Mutating a nanobody against a BrnT family toxin

The design is a 113-residue nanobody (VHH) modelled against a BrnT family toxin from a Planctomycetota bacterium. Every structure and binding verdict here comes from computation, with no experimental data behind it.

Target sequence: MRIVWDSEKETANLERHGIDFATAAQVFADPQAVTDYDADHSRDGEDRWTTIGLAGGLLILVRVTWTDRDGDDEMRIISARPADPRDRTIYLQG

Starting design: QVQLVESGGGLVQPGRSLRLSCAASGYSISNRWNAWYRQAPGKQRELVASIRGDGSTKYADSVKGRFTISRDNGKNTVYLQMNSLKPEDTAVYYCNVNGRFYWGQGTQVTVSS

Here is the predicted structure of the unmutated complex.
Amino acid sequence: MRIVWDSEKETANLERHGIDFATAAQVFADPQAVTDYDADHSRDGEDRWTTIGLAGGLLILVRVTWTDRDGDDEMRIISARPADPRDRTIYLQG
Amino acid sequence: QVQLVESGGGLVQPGRSLRLSCAASGYSISNRWNAWYRQAPGKQRELVASIRGDGSTKYADSVKGRFTISRDNGKNTVYLQMNSLKPEDTAVYYCNVNGRFYWGQGTQVTVSS
């Protein structure tokens, strides 16, 4: 499974949220990361997911939104931001 | 180390029931995606039932009204109650936790006269 992203979206995310996608991708190596399905934004053939996990050398908790497509072996990062208090509660309860 | 162990599969006659269990260790099932998938011979793996972090559930059209997903957070276990089984339900059933990341080994369900 490969992690991919659009470089223009990464630049925008870094400006908006202070996190680039290379850093955000580190959440997928966190064995305690919490992933759930985003039914409101998912479509036929393209599922949207959220993952809350540690990044930045385990120093920051990040919420990453990503998609996959039918037949693809890819996870495409579309946004990332620092965890808010609700995200933190979800991660710590898990 | 995360482990998911399915149980409850077997050979049953049409119209009977089975209950599948998926016991998780090393990782909590709470507040996240839990699901059952199945794969019949020569077919792609398909989502059968899911339960999200908030407890909301979804079902494939072919199983609605017959199958129920549930979880027991205290036992860290996900269940699939399968009623009114049909030959078309014959497949290997897989437990899935945390989106695409954790999968069981699968348990065979065979529905045959």

Numbering runs sequentially along each chain and follows no antibody scheme. The starting nanobody lies against the target strand from Val34 to Tyr37. In CDR1, Trp33 pairs its backbone with that strand, Arg32 rests on it, and Tyr27 and Asn31 reach target residues nearby. Arg52 and Gly53 of CDR2 hydrogen-bond to the end of the strand. In CDR3, Asn98 binds the target backbone, Phe101 sits among mostly hydrophobic side chains, and Arg100 forms a salt bridge with target Asp68.

Each variant is made from, and compared with, the baseline, meaning the best design so far.

1. W33Y, in CDR1, is predicted to bind more weakly. Tyrosine keeps the backbone pairing with target Thr35 and still lies against target Tyr37 and Trp49, but the backbone hydrogen bond to target Asp36 gives way to simple contact. Binder Arg100 gains a salt bridge to target Asp72. The lost bond may contribute, though the contacts alone do not establish a cause. Trp33 stays.

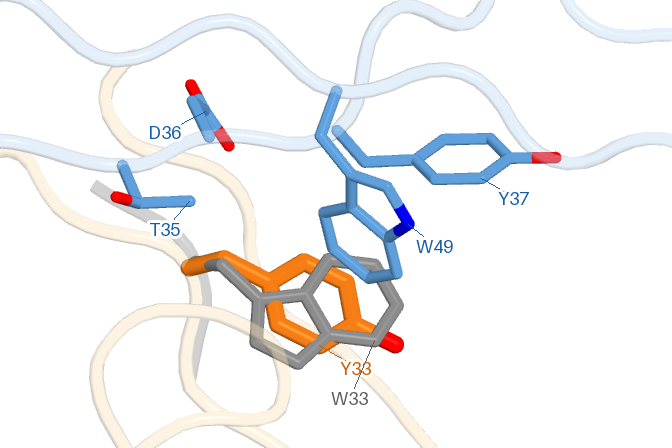
W33Y beside target Thr35, Asp36, Tyr37 and Trp49, with the old side chain in gray, the new one in orange and target residues in blue. These views use one predicted model apiece and draw its polar contacts as dashes; the discussion ignores those that don't recur across predictions.

2. N98D, in CDR3, is predicted to be neutral. Asparagine hydrogen-bonds to the backbone of target Ala33 and Thr35. Aspartate, which has no side-chain donor, holds on to Thr35 only, and binder Tyr27 also loses contact with target Gln32. These losses appear to cost little, and the baseline is unchanged.

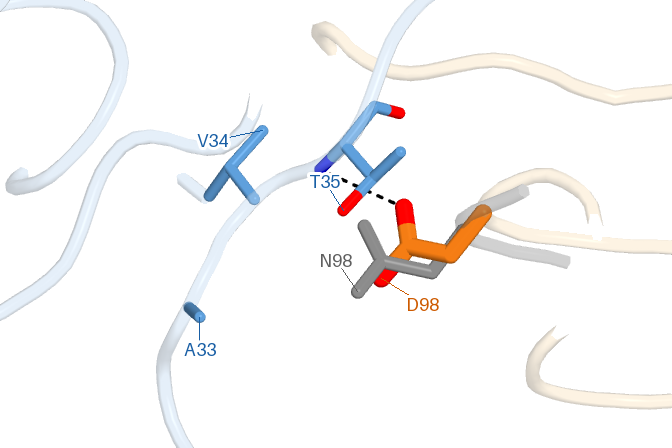
N98D with target Ala33, Val34 and Thr35.

3. F101L, also in CDR3, is expected to hurt badly. The phenyl ring nestles among target Phe28, Thr35, Trp66 and Met75, whereas the leucine variant cannot be placed reliably on the target. Leucine is hydrophobic too, so the site may need the size and flat face of a ring. Phe101 is retained.

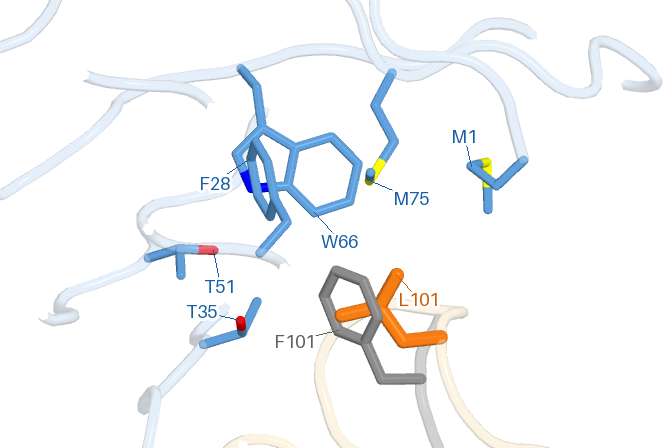
F101L among target Phe28, Thr35, Trp66 and Met75.

4. With R52D in CDR2, predicted affinity is far lower. Arginine lies along target Tyr37 and hydrogen-bonds to its backbone, while the variant has no dependable binding geometry. A plausible reading is that aspartate is too short to replace those contacts and brings negative charge toward target Asp36. The mutation is dropped.

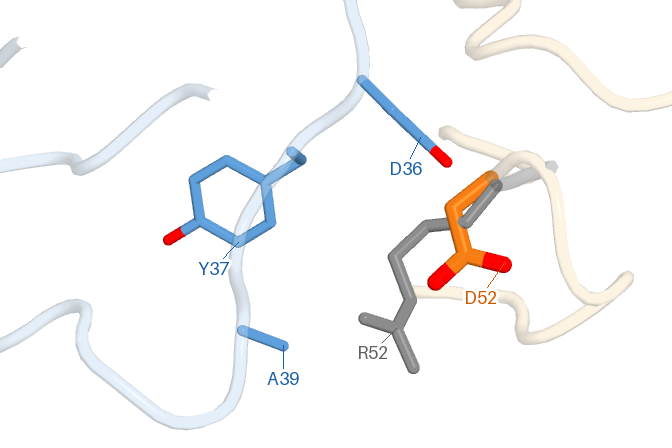
R52D near target Asp36, Tyr37 and Ala39.

5. R32H, in CDR1, is predicted to be severely damaging. Arg32 rests against target Val34, and with histidine the model finds no convincing complex. The long aliphatic stem of arginine may cover valine in a way that a short polar ring cannot, although one contact is thin evidence for so large an effect. Arg32 remains.

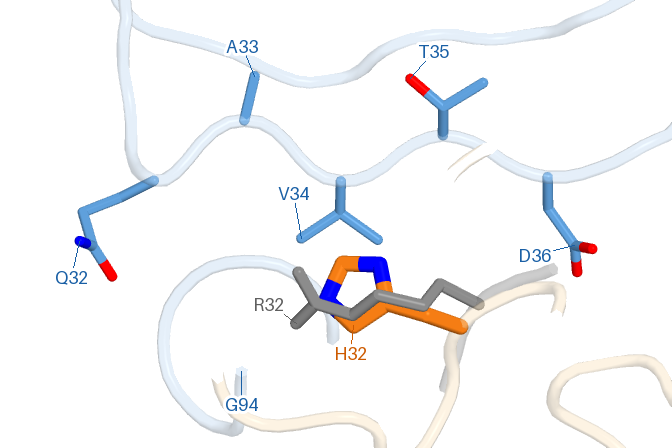
The R32H variant laid onto the earlier design's pose, with target Gln32 through Asp36 and Gly94.

6. G26Q, in CDR1, is predicted to be advantageous. Glycine only grazes target Gln32, and glutamine makes no lasting contact at all. Elsewhere, binder Arg100 gains a salt bridge to target Asp73 and binder Phe101 reaches target Met1, while binder Tyr27 leaves target Gln32. The benefit is therefore probably indirect, perhaps because replacing a flexible glycine changes how the nanobody seats. This variant becomes the baseline.

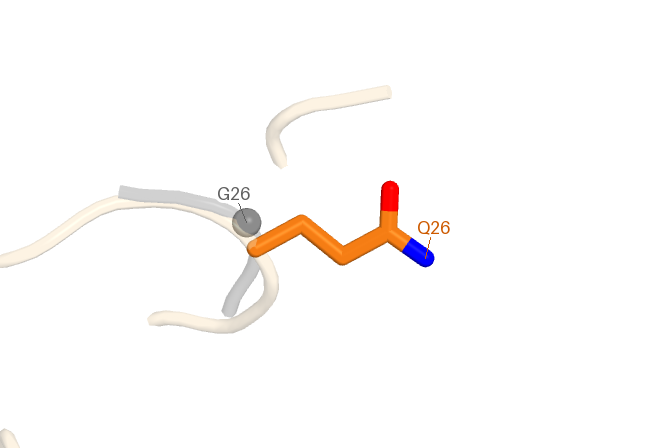
G26Q, with no target residue close enough to be drawn.

7. R52D, now on the Gln26 baseline, is predicted to be deleterious. Arginine's contact with target Tyr37 disappears, leaving aspartate only brushing target Asp36, and binder Arg32 loses a contact with target Gly94. A short acid beside another acid seems a poor substitute for the long basic side chain, and Arg52 stays.

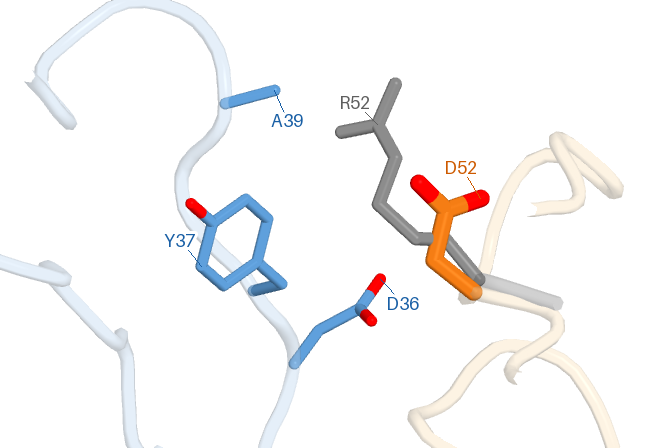
R52D with target Asp36, Tyr37 and Ala39.

8. G99R, in CDR3, lowers predicted affinity. Glycine hardly meets target Thr35 and Trp49, whereas arginine lies against target Trp49 and Trp66 and forms salt bridges with target Asp68 and Asp72. However, among several shifts elsewhere, binder Arg100 loses its bridge to target Asp73 and binder Phe101 loses target Met1. Adjacent arginines may compete for one acidic patch, or the loop may need glycine's flexibility. Attractive new contacts do not guarantee a gain, and Gly99 is kept.

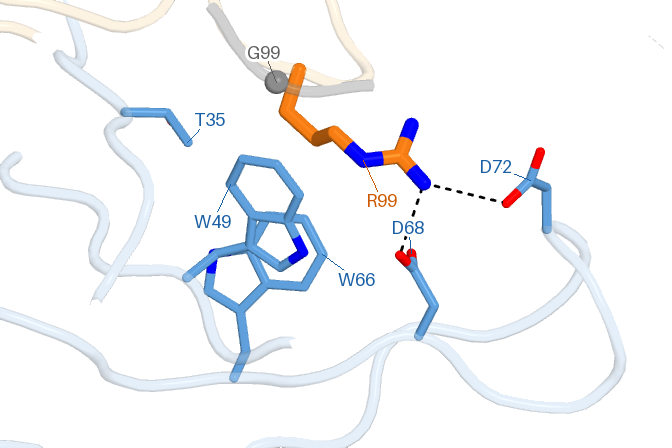
G99R with target Trp49, Trp66, Asp68 and Asp72.

9. N31F, in CDR1, is expected to hurt. In this baseline, asparagine sits loosely near target Val34, Asp36, Ile90, Gln93 and Gly94. Phenylalanine settles against Gln93 alone, and binder Arg100 loses its bridge to target Asp73. The rigid ring may fit poorly against the target's C-terminal end. It is not carried forward.

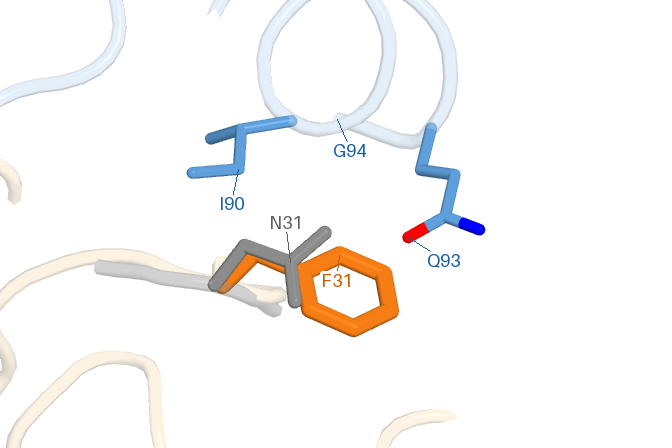
N31F beside target Ile90, Gln93 and Gly94.

10. F101Y, in CDR3, is predicted to bind much more weakly. Phenylalanine contacts target Met1, Phe28, Thr35, Trp66 and Met75, but tyrosine merely skims target Phe28, Thr35 and Thr51. A hydrogen bond gained between binder Asn31 and target Gln93 does not compensate. The added hydroxyl probably finds neither room nor a partner in this largely nonpolar site. Together with the leucine result, that suggests a close fit around Phe101, which stays.

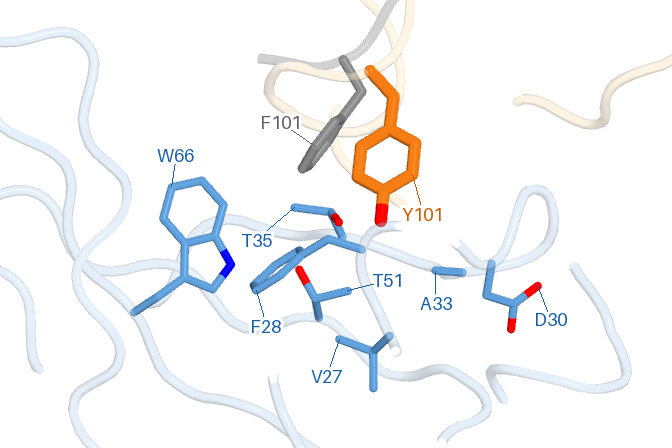
F101Y among target Phe28, Thr35, Thr51 and Trp66.

11. Y102V, at the end of CDR3, is predicted to be strongly deleterious. Tyr102 has only a glancing contact with target Pro31, yet the valine variant yields no trustworthy pose. The interface contacts do not explain this result, and the mutation is discarded.

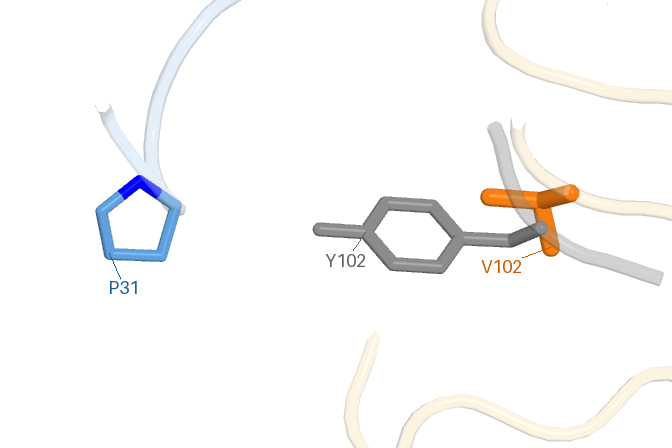
Y102V next to target Pro31.

12. For Y102T, predicted affinity is again far lower. The faint contact with target Pro31 gives way to a complex that cannot be modelled with confidence. Threonine and valine differ in polarity but are both small and β-branched, so tyrosine may be supporting the CDR3 shape that presents its neighbours to the target. Tyr102 remains.

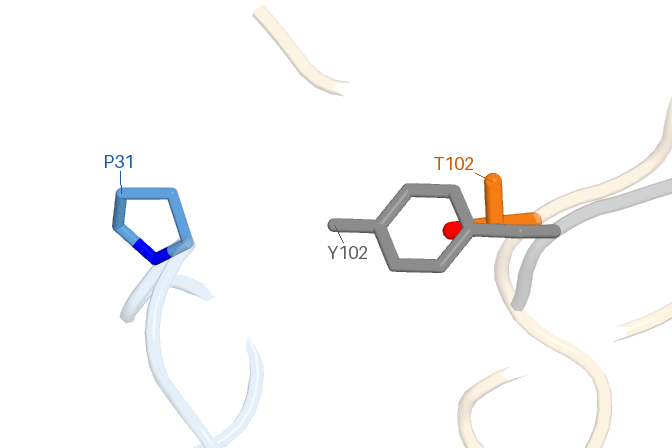
Y102T next to target Pro31.

13. S30I, in CDR1, is predicted to be tolerated, with no clear gain. Serine scarcely reaches target Gly94, and isoleucine is similarly loose against target Gln93 and Gly94. Binder Asn31 gains hydrogen bonds to target Ile90 and Gln93, but binder Asn98 and Arg100 lose target Val34 and Asp73, respectively. These changes may cancel out, and the baseline keeps Ser30.

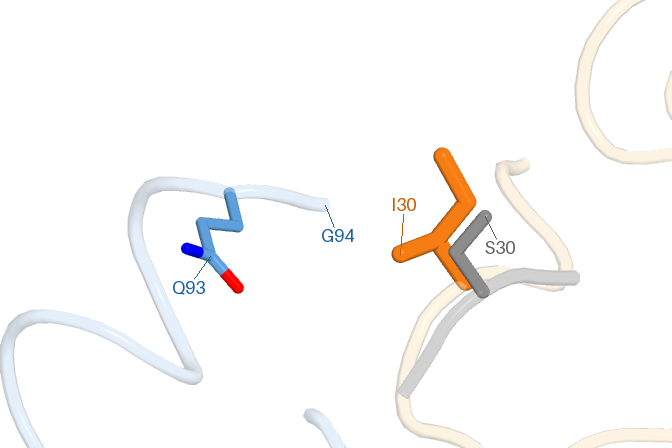
S30I near target Gln93 and Gly94.

14. N98D, this time with Gln26 present, is predicted to be beneficial. As before, the CDR3 aspartate keeps its contact and hydrogen bond with target Thr35 and gives up the bond to target Ala33. It also loses target Val34, and binder Arg32 leaves target Gly94. Since contacts are only lost, they do not account for the gain. The same mutation looks neutral in the starting design, so its value appears to depend on the background. The baseline now carries G26Q and N98D.

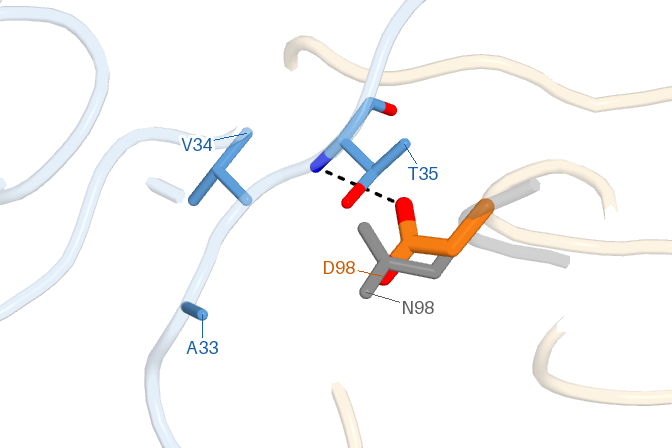
N98D alongside target Ala33, Val34 and Thr35.

15. R100A, in CDR3, is expected to hurt greatly. Arginine stretches across target Met1, Trp66 and Asp68 and forms salt bridges with target Asp68 and Asp73. Alanine retains only Met1, and binder Arg52 loses its hydrogen bond to the backbone of target Tyr37. Removing both reach and positive charge at an acidic patch is the likely cause. Arg100 is kept.

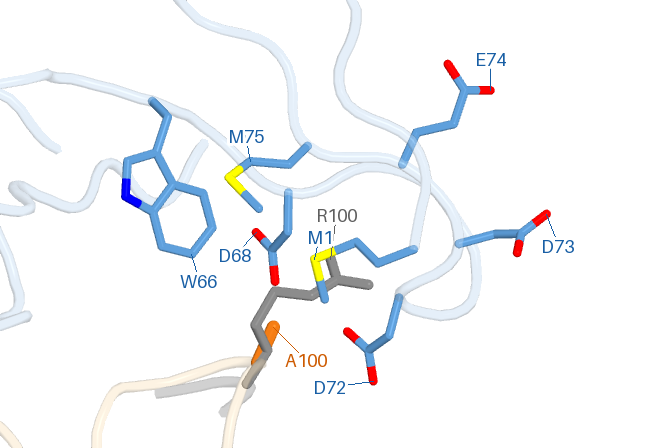
R100A with target Met1, Trp66, Asp68 and Asp73.

16. R52D, on the baseline with Gln26 and Asp98, is predicted to bind more weakly. Here arginine leans on target Asp36 and hydrogen-bonds to the backbone of target Tyr37. Aspartate does neither and puts its negative charge close to Asp36. Lost reach and charge repulsion would fit the results in all three backgrounds, and Arg52 stays.

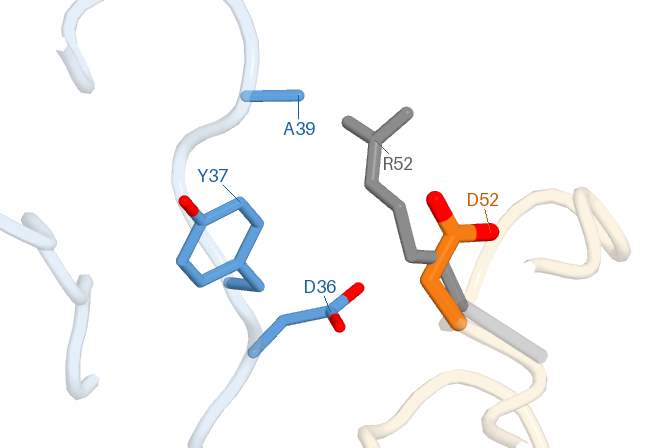
R52D beside target Asp36, Tyr37 and Ala39.

17. W33Y, on that same baseline, is predicted to be neutral. The local changes match those in variant 1: tyrosine preserves the pairing with target Thr35 and the contacts with target Tyr37 and Trp49, and touches target Asp36 without the hydrogen bond. That bond thus seems dispensable here, and the contacts do not show why the two backgrounds differ. Trp33 remains in the baseline.

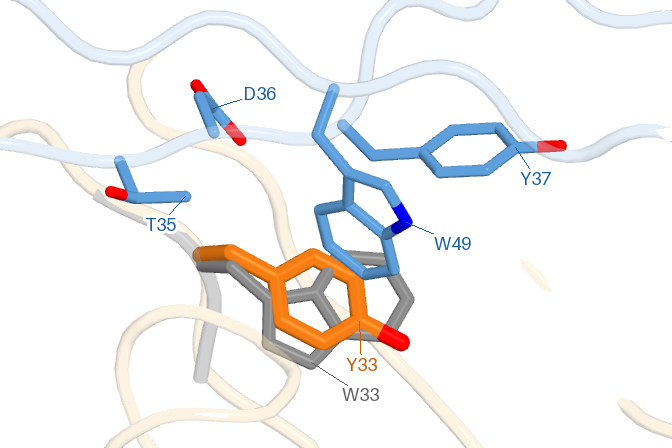
W33Y with target Thr35, Asp36, Tyr37 and Trp49.

18. R100Y, in CDR3, is predicted to be highly damaging. Tyrosine contacts target Met1, Trp49 and Asp68 and hydrogen-bonds to the last of these, but arginine's salt bridges and its contact with target Trp66 are gone. Taken with the alanine result, this suggests that bulk and a neutral hydrogen bond cannot replace the positive charge. Arg100 stays.

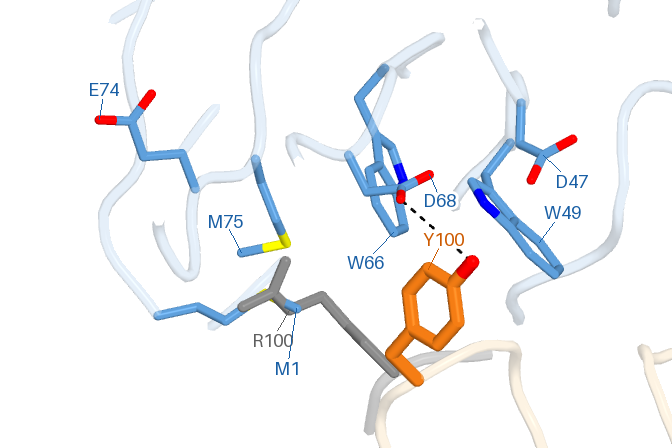
R100Y among target Met1, Trp49, Trp66 and Asp68.

19. N31L, in CDR1, is predicted to bind more tightly. Where asparagine hovers at the edge of contact, leucine sits firmly against target Ile90, Gln93 and Gly94, with no contact changes elsewhere. Phenylalanine at this position engages only Gln93, so the benefit probably comes from a nonpolar side chain of suitable size and shape for the end of the target's helix. The mutation is carried forward.

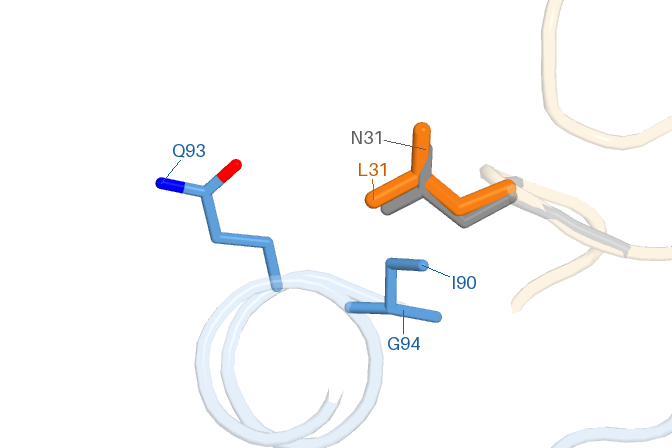
N31L beside target Ile90, Gln93 and Gly94.

The best design overall is variant 19, which combines G26Q, N31L and N98D. Its predicted affinity is far higher than that of the starting design, and its interface is modelled with confidence.

Final design: QVQLVESGGGLVQPGRSLRLSCAASQYSISLRWNAWYRQAPGKQRELVASIRGDGSTKYADSVKGRFTISRDNGKNTVYLQMNSLKPEDTAVYYCNVDGRFYWGQGTQVTVSS

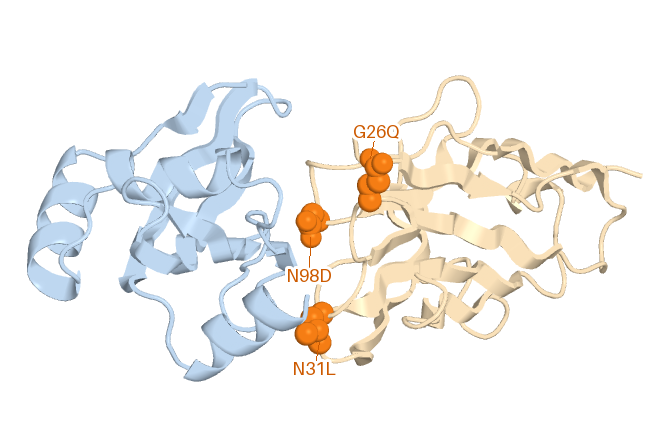
The whole final complex, with the target in pale blue, the binder in pale orange and the side chains that differ from the start as orange spheres.

For this target, the predictions favor a binder that hydrogen-bonds along target Ala33 to Tyr37, as binder Tyr27, Arg32, Trp33, Arg52, Gly53 and Asp98 do. Around that core, they favor phenylalanine at binder position 101 for the hydrophobic site lined by target Phe28, Trp66 and Met75, and arginine at 100 for the acidic patch around target Asp68. Leucine at 31 suits the surface by target Ile90, and position 33 takes an aromatic ring against target Tyr37 and Trp49, with tryptophan the safer choice across backgrounds. Binder Gln26, and Asp98 in its presence, are also favored, though their own contacts do not say why.

The predictions argue against an acid at binder position 52 next to target Asp36, loss of the charge at 100, and even the modest changes to leucine or tyrosine at 101. They also disfavor histidine at 32, phenylalanine at 31, arginine at 99 and small β-branched replacements for binder Tyr102, which appears to matter despite making so little contact with the target.